Researcher: The target is a DUF1318 domain-containing protein from Pseudomonadota, possibly just one domain of it. Its sequence is: MGLTKDGFIAIKDANAVPLAQRGALTSLVKDENADRANLYKEIAQANGHPEWQAEIQSTFAGRWIDKAQAGWWVQGAGGWVKK

The starting design is a 94-residue minibinder: SLSPAERFAAFLRALFARFGSPAELSDELSPVQRGILEVLFDFEERQERKRAAAEGEPLDEIPSSSPVGRILRQILRENPDAAEDFADFFRRNQ

Computed backbone of the complex, before any changes:
């Protein structure tokens, strides 16, 4: 599992995931990314400023990368780095 | 100088740096600051439970969505000085 620099999660290496578990992991990633997108949008809209969404998204991304669990990949400016 | 979006982002960064977990919450937070942090921590807990559920825990006990926008809009309506509060917090925590 990996944290993208734009505030989402991804499957870093799908071939490392057993075939029986790939469907569930794909659904989890899709669901979590939808929740993340909604979070950024809702915060921007609650402030009356939908145009703030990108800056809000970047701020949350930084927090989650800073707090990433061991064993997760994090996306830096130069590519993926494992925590 | 920073744009309004960048100032709000800087406020959020300062807030998260100062109050990075539920255990660090304190009475010194304004209702708006506390509300934003509670939305964040609730979101993180919900995501953690969804990941745990995907690994075998029951799924029917995890809410599928949160009224984040409704809660935040209500808090901001009840605290019309929120913009000044954000600016003051940011200056104190640079």

What does the site look like?

Modeller: It is mostly helical. Target Leu39, Ile43, Trp52, Ile56, Phe60 and Trp64 offer hydrophobic surface to three binder helices, among charged target residues such as Glu32, Asp35 and Arg63. Every structure and effect described here is computed, not measured. Each step makes one or more swaps in the parent, the best binder so far.

Researcher: Take Glu44 to Thr, in binder helix 2. The glutamate forms a salt bridge with target Arg63, and both touches and hydrogen-bonds to target Trp64. Is the binder predicted to become less sticky?

Modeller: Yes, far less sticky, so the starting design remains the parent. The variant cannot be placed on the target with any confidence. Threonine is short and uncharged, so it probably cannot replace the glutamate's interactions.

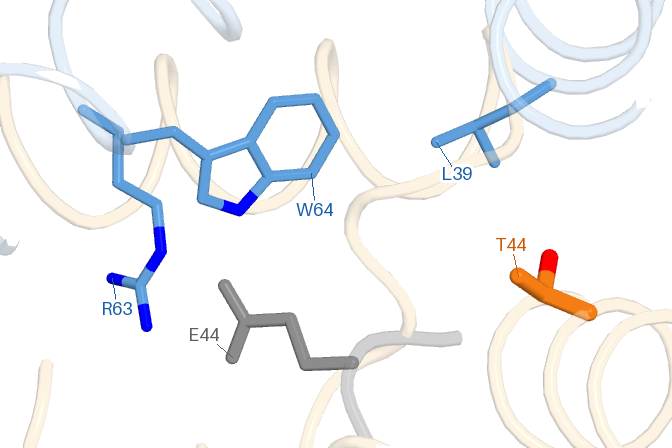
Binder Glu44 to Thr, overlaid on the parent's pose, with the old side chain gray, the new one orange, and target Leu39, Arg63 and Trp64 blue. Throughout, dashed lines are the polar contacts of just the one model drawn; the text counts only contacts that most of the models share.

Researcher: Ala53 to Met in helix 2 comes together with Gly69 to Leu in helix 3. The alanine has no consistent contact, and the glycine only grazes target Glu42 and Ala46. Keep or toss, binding-wise?

Modeller: Keep; predicted binding improves, and this becomes the parent. Met53 lies against target Gln21, Ala24, Leu25 and Leu28, while Leu69 meets target Asp35 and Leu39. Both plausibly bury more hydrophobic surface, though this step cannot divide the credit.

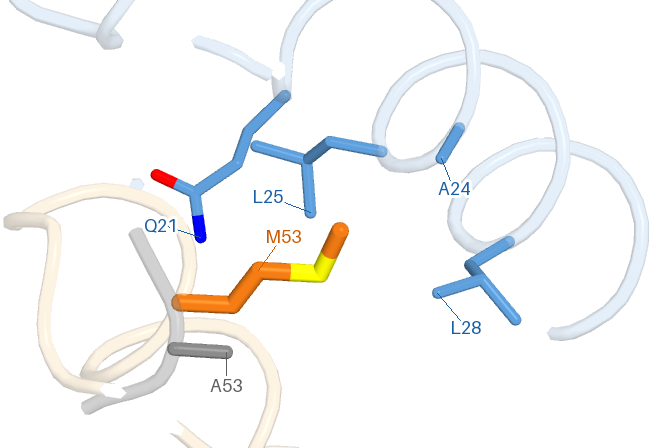
Binder Ala53 to Met, with the old binder overlaid on the new pose, beside target Gln21, Ala24, Leu25 and Leu28.

Researcher: In this parent, Lys50 in helix 2 touches target Leu25, Leu28 and Glu32, forming a salt bridge with that glutamate. Does Lys50 to Leu leave predicted binding increased, decreased or unchanged?

Modeller: Increased, and the swap is carried forward. Leu50 rests on target Leu28 and Glu32. Binder Arg46 and Gln47 gain contacts with target Glu32 and Leu3 respectively, while binder Met53 leaves target Gln21. Nonpolar packing seems worth more here than the salt bridge.

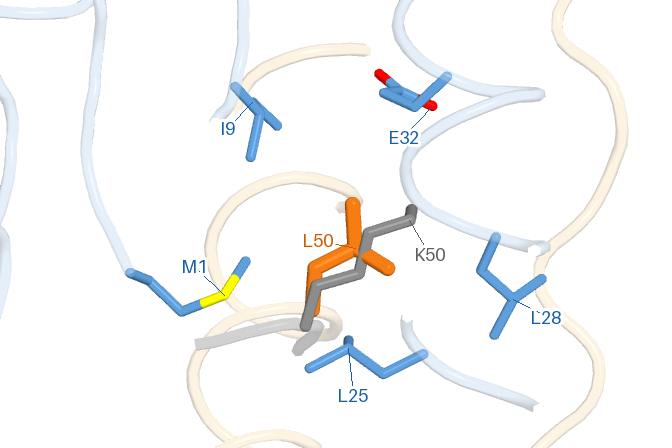
Binder Lys50 to Leu, near target Leu25, Leu28 and Glu32.

Researcher: Ala9, in helix 1, only brushes target Glu55 and Thr59. How does Ala9 to Leu affect the computed favorability of binding?

Modeller: It is essentially unaffected, so Ala9 stays. The leucine reaches target Glu55 and Ile56, but binder Ala5 loses its contact with target Glu55. The swap may simply trade one modest contact for another.

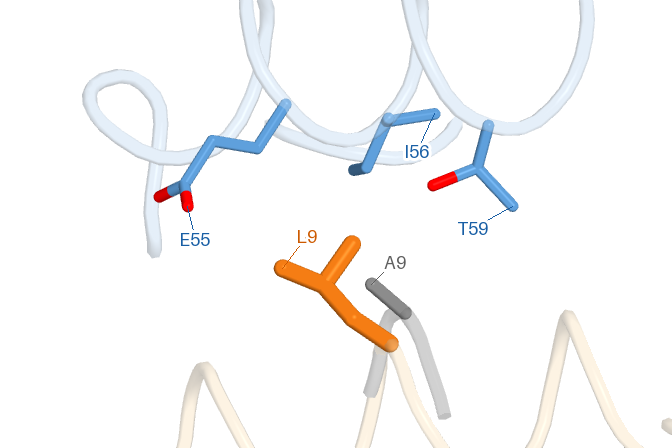
Binder Ala9 to Leu, beside target Glu55, Ile56 and Thr59.

Researcher: Arg51, in helix 2, leans on target Trp72. With Arg51 to Val, does the binder become less sticky?

Modeller: No, it is predicted to be about equally sticky, and the parent stands. Valine touches target Met1 and Trp72, and binder Glu48 gains a hydrogen bond to target Gln69. The arginine's charge appears dispensable.

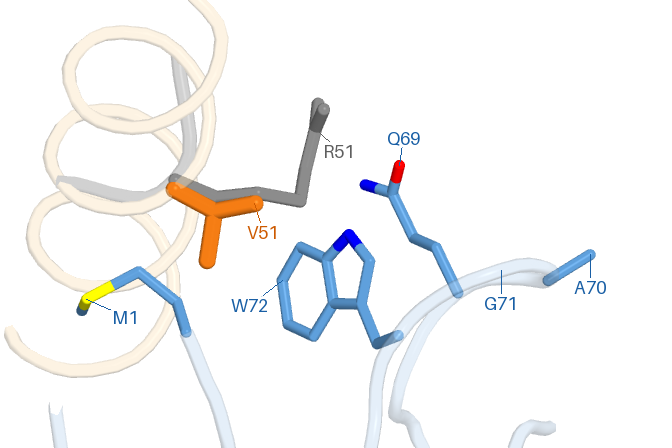
Binder Arg51 to Val, near target Met1, Gln69 and Trp72.

Researcher: Gly20, in a binder loop, makes a backbone hydrogen bond to target Arg63. Gly20 to Trp: keep or toss?

Modeller: Either, since modelled binding hardly moves; the parent retains glycine. Tryptophan preserves that bond, adds one to target Lys67, and lies against target Arg63, Asp66 and Lys67. The contacts do not explain why this brings no gain.

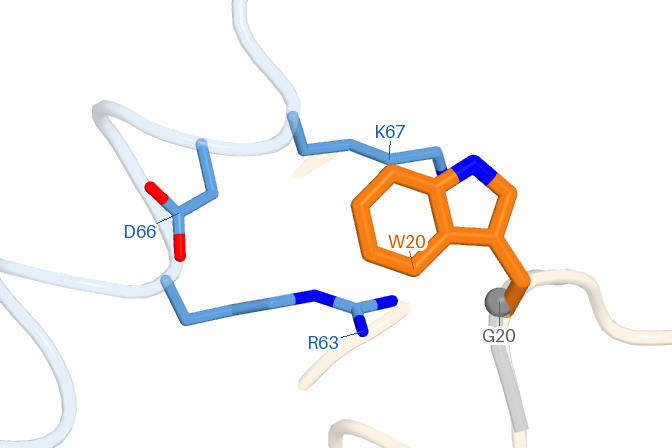
Binder Gly20 to Trp, beside target Arg63, Asp66 and Lys67.

Researcher: Glu38 to Leu in helix 2 is paired with Leu59 to Pro in a loop. The glutamate has no stable target contact, and Leu59 sits against target Ala24. How would you classify the effect on binding?

Modeller: About unchanged in the prediction, so neither is adopted. Binder Leu38 also lacks a stable contact, and Pro59 just skims target Gln21. Both positions may be peripheral, although opposing effects could cancel.

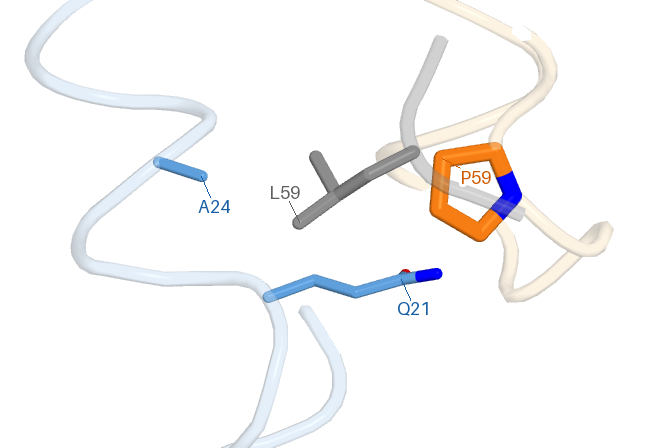
Binder Leu59 to Pro, near target Gln21 and Ala24.

Researcher: Phe41, in helix 2, makes only glancing contact with target Arg63. What does Phe41 to Ile do to the favorability of binding?

Modeller: It is predicted to go down, so Phe41 stays. Isoleucine has no lasting contact with the target, but so small a loss hardly explains the result. Perhaps the ring supports the binder's own fold.

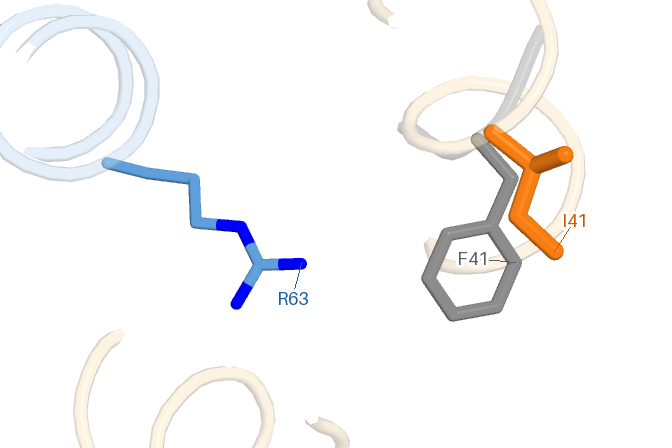
Binder Phe41 to Ile, with target Arg63.

Researcher: Phe16, in helix 1, nestles against target Thr59, Phe60 and Arg63, with a backbone hydrogen bond to that arginine. Does Phe16 to Tyr make the binder less sticky?

Modeller: Yes, far less sticky by prediction, and the swap is dropped. Tyrosine retains those contacts except target Thr59, while binder Leu40 loses target Arg63. Its added hydroxyl may be costly to bury in a close-fitting, largely nonpolar spot.

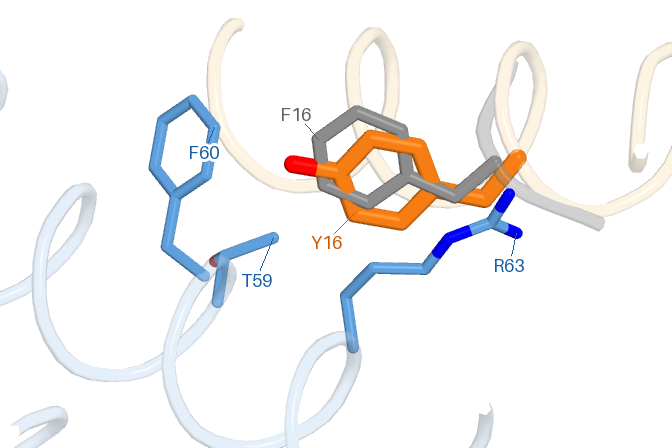
Binder Phe16 to Tyr, beside target Thr59, Phe60 and Arg63.

Researcher: Leu69 in helix 3 currently contacts target Leu39. Leu69 to Gly restores the starting residue. Keep or toss?

Modeller: Toss; computed binding worsens. Glycine gives up target Leu39 and scarcely reaches target Glu42. This isolates a contribution from Leu69 within the earlier pair, probably through hydrophobic packing and a steadier helix than glycine allows.

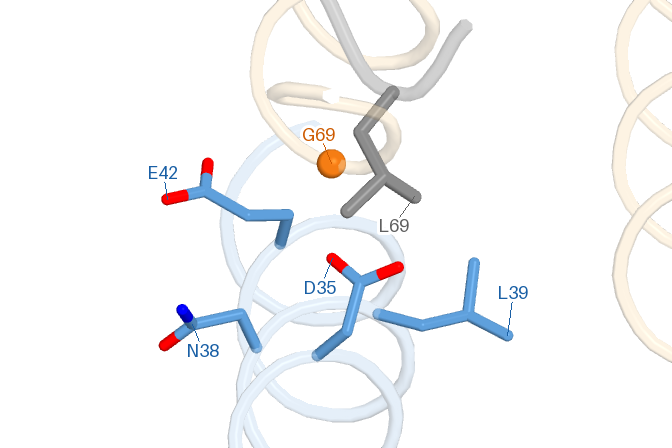
Binder Leu69 to Gly, near target Asp35, Asn38, Leu39 and Glu42.

Researcher: Back to binder Phe41 and its faint contact with target Arg63. With Phe41 to Leu, is binding increased, decreased or unchanged?

Modeller: Decreased, the prediction says, so the parent stands. Leucine grazes target Arg63 too, leaving no clear explanation in the contacts. Since leucine suits helices well, its shared shortcoming with isoleucine may be the missing aromatic bulk.

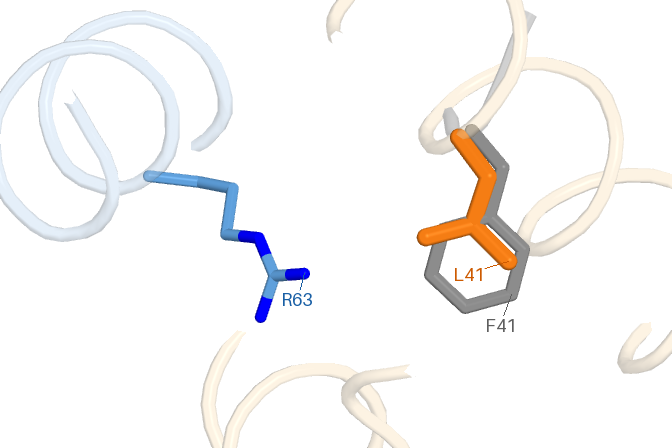
Binder Phe41 to Leu, with target Arg63.

Researcher: Ala5, in helix 1, sits against target Trp52 and Glu55. How is the thermodynamic favorability of binding affected by Ala5 to Tyr?

Modeller: It is expected to fall sharply, and Ala5 stays. Tyrosine touches both residues and even hydrogen-bonds to target Glu55, so the contacts alone do not account for the fall. A large ring may disturb how helix 1 seats.

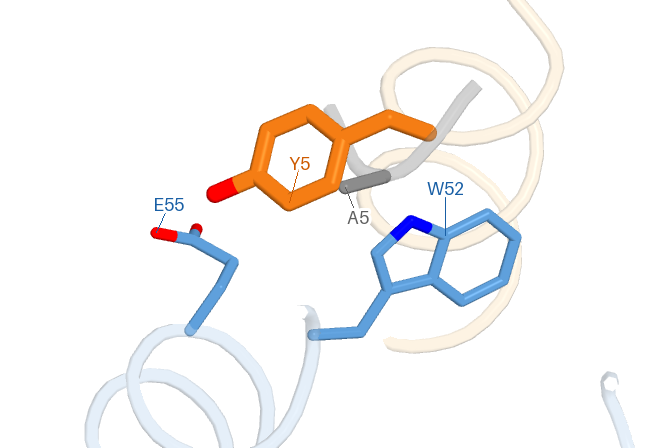
Binder Ala5 to Tyr, beside target Trp52 and Glu55.

Researcher: Gly56, in a loop, lightly touches target Pro18 and Gln21. Is the Gly56 to Val variant less sticky?

Modeller: No, about equally sticky as modelled, so glycine remains. Valine merely brushes target Gln21, and binder Glu57 loses its backbone hydrogen bond there. This position probably lies too near the rim for valine to bury much surface.

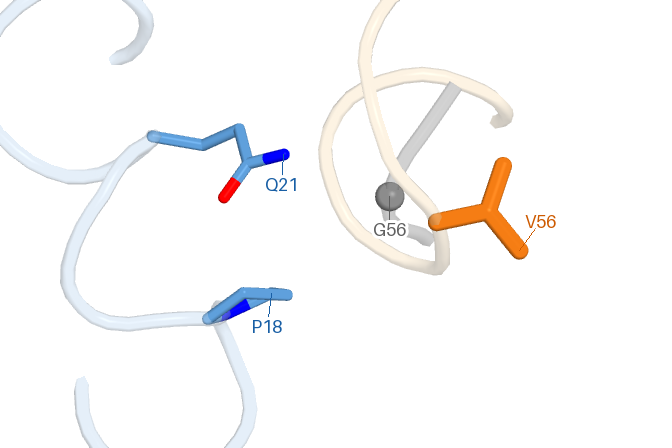
Binder Gly56 to Val, near target Pro18 and Gln21.

Researcher: Phe16 to Leu replaces the helix 1 ring that lies on target Thr59, Phe60 and Arg63. Keep or toss?

Modeller: Either. Predicted binding is about the same, and the parent keeps Phe16. Leucine holds target Phe60 and Arg63, including the backbone bond. Like tyrosine, it loses target Thr59, which suggests that tyrosine's trouble is the hydroxyl rather than that lost contact.

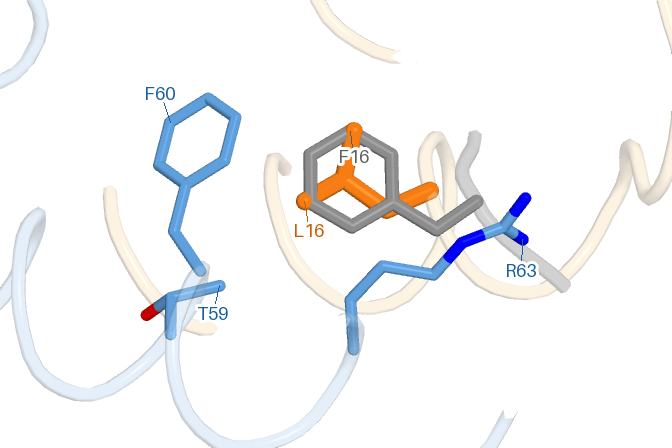
Binder Phe16 to Leu, beside target Thr59, Phe60 and Arg63.

Researcher: Ala54, in helix 2, touches only target Met1. Classify the effect of Ala54 to Trp on predicted binding.

Modeller: Increased, making this the new parent. Tryptophan spans target Met1, Ile11, Val17 and Leu25, likely covering a hydrophobic patch that alanine is too small to fill. Among other shifts, binder Arg46 gains a salt bridge with target Asp35, and binder Gln47 a hydrogen bond to the backbone of target Trp64.

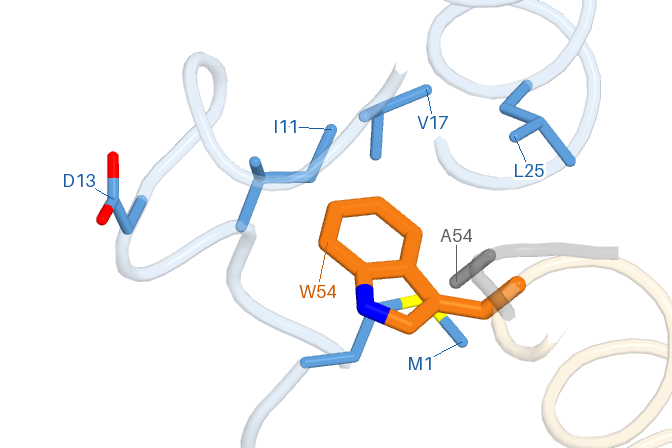
Binder Ala54 to Trp, among target Met1, Ile11, Asp13, Val17 and Leu25.

Researcher: Leu50, in helix 2, rests on target Leu28 and Glu32. How does Leu50 to Arg affect the computed favorability of binding?

Modeller: It drops steeply, so Leu50 stays. Arginine forms a salt bridge with target Glu32 but loses target Leu28, and binder Phe16 and Phe19 lose their backbone bonds to target Arg63. Lysine also pairs with that glutamate and trails leucine, so this position seems to prefer a nonpolar side chain to a positive one.

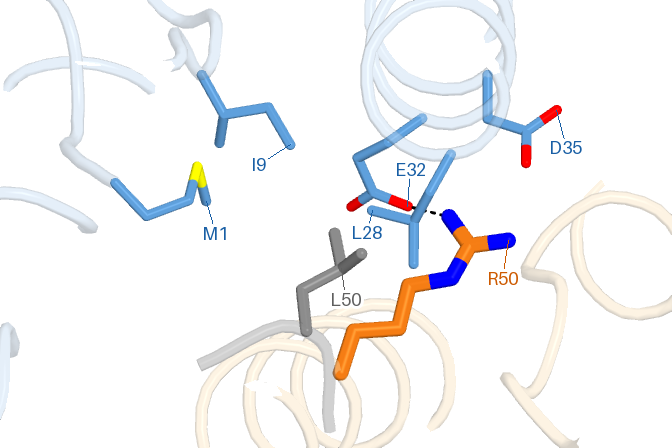
Binder Leu50 to Arg, near target Leu28, Glu32 and Asp35.

Researcher: Phe41 to Asp puts a charge in helix 2, where the ring just skims target Arg63. Does the binder become less sticky?

Modeller: Yes, it is predicted to be far less sticky, and Phe41 is retained. Aspartate makes no persistent target contact, even with that arginine nearby. Small, charged and poor at forming helices, it may undermine the binder's structure more than leucine or isoleucine does.

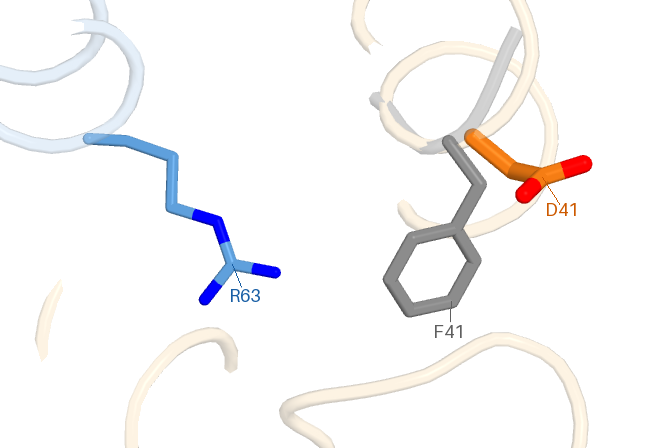
Binder Phe41 to Asp, with target Arg63.

Researcher: Which design is best overall?

Modeller: The one carrying Lys50 to Leu, Ala53 to Met, Ala54 to Trp and Gly69 to Leu. It is predicted to bind far better than the start, with a confidently modelled interface. Its sequence is: SLSPAERFAAFLRALFARFGSPAELSDELSPVQRGILEVLFDFEERQERLRAMWEGEPLDEIPSSSPVLRILRQILRENPDAAEDFADFFRRNQ

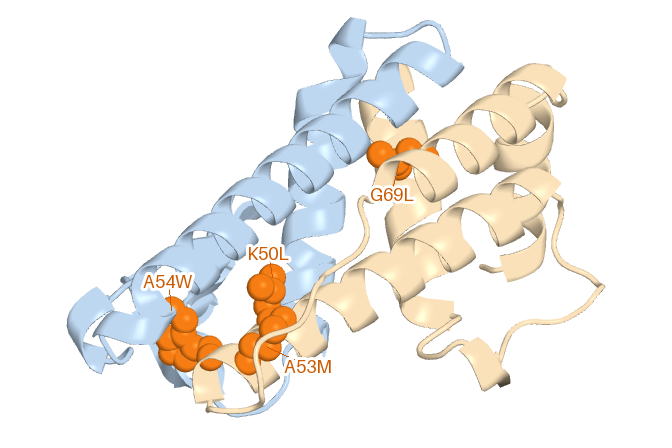
The whole final complex, with the target pale blue, the binder pale orange, and side chains that differ from the start as orange spheres.

Researcher: What does this target want from a binder?

Modeller: The predictions favor hydrophobic side chains matched to its nonpolar patches: binder Leu50 on target Leu28, binder Trp54 across target Met1, Ile11, Val17 and Leu25, and binder Leu69 on target Leu39. Binder Met53 also meets target Leu28, though its own contribution is unresolved. Binder Phe8, Leu12, Leu40, Phe43, Leu72 and Leu76 cover much of the remaining modelled interface, but no swap tests them.

They also favor keeping binder Glu44 paired with target Arg63, and having phenylalanine or leucine at binder position 16, a small residue at 5, and phenylalanine at 41 despite its minimal target contact. They argue against threonine at 44, tyrosine at 5 or 16, a positive charge at 50, glycine at 69, and aliphatic or acidic replacements at 41. Extra bulk at binder positions 9, 20 and 56 brings no predicted benefit. Added size appears most useful where the target offers hydrophobic surface and room to receive it.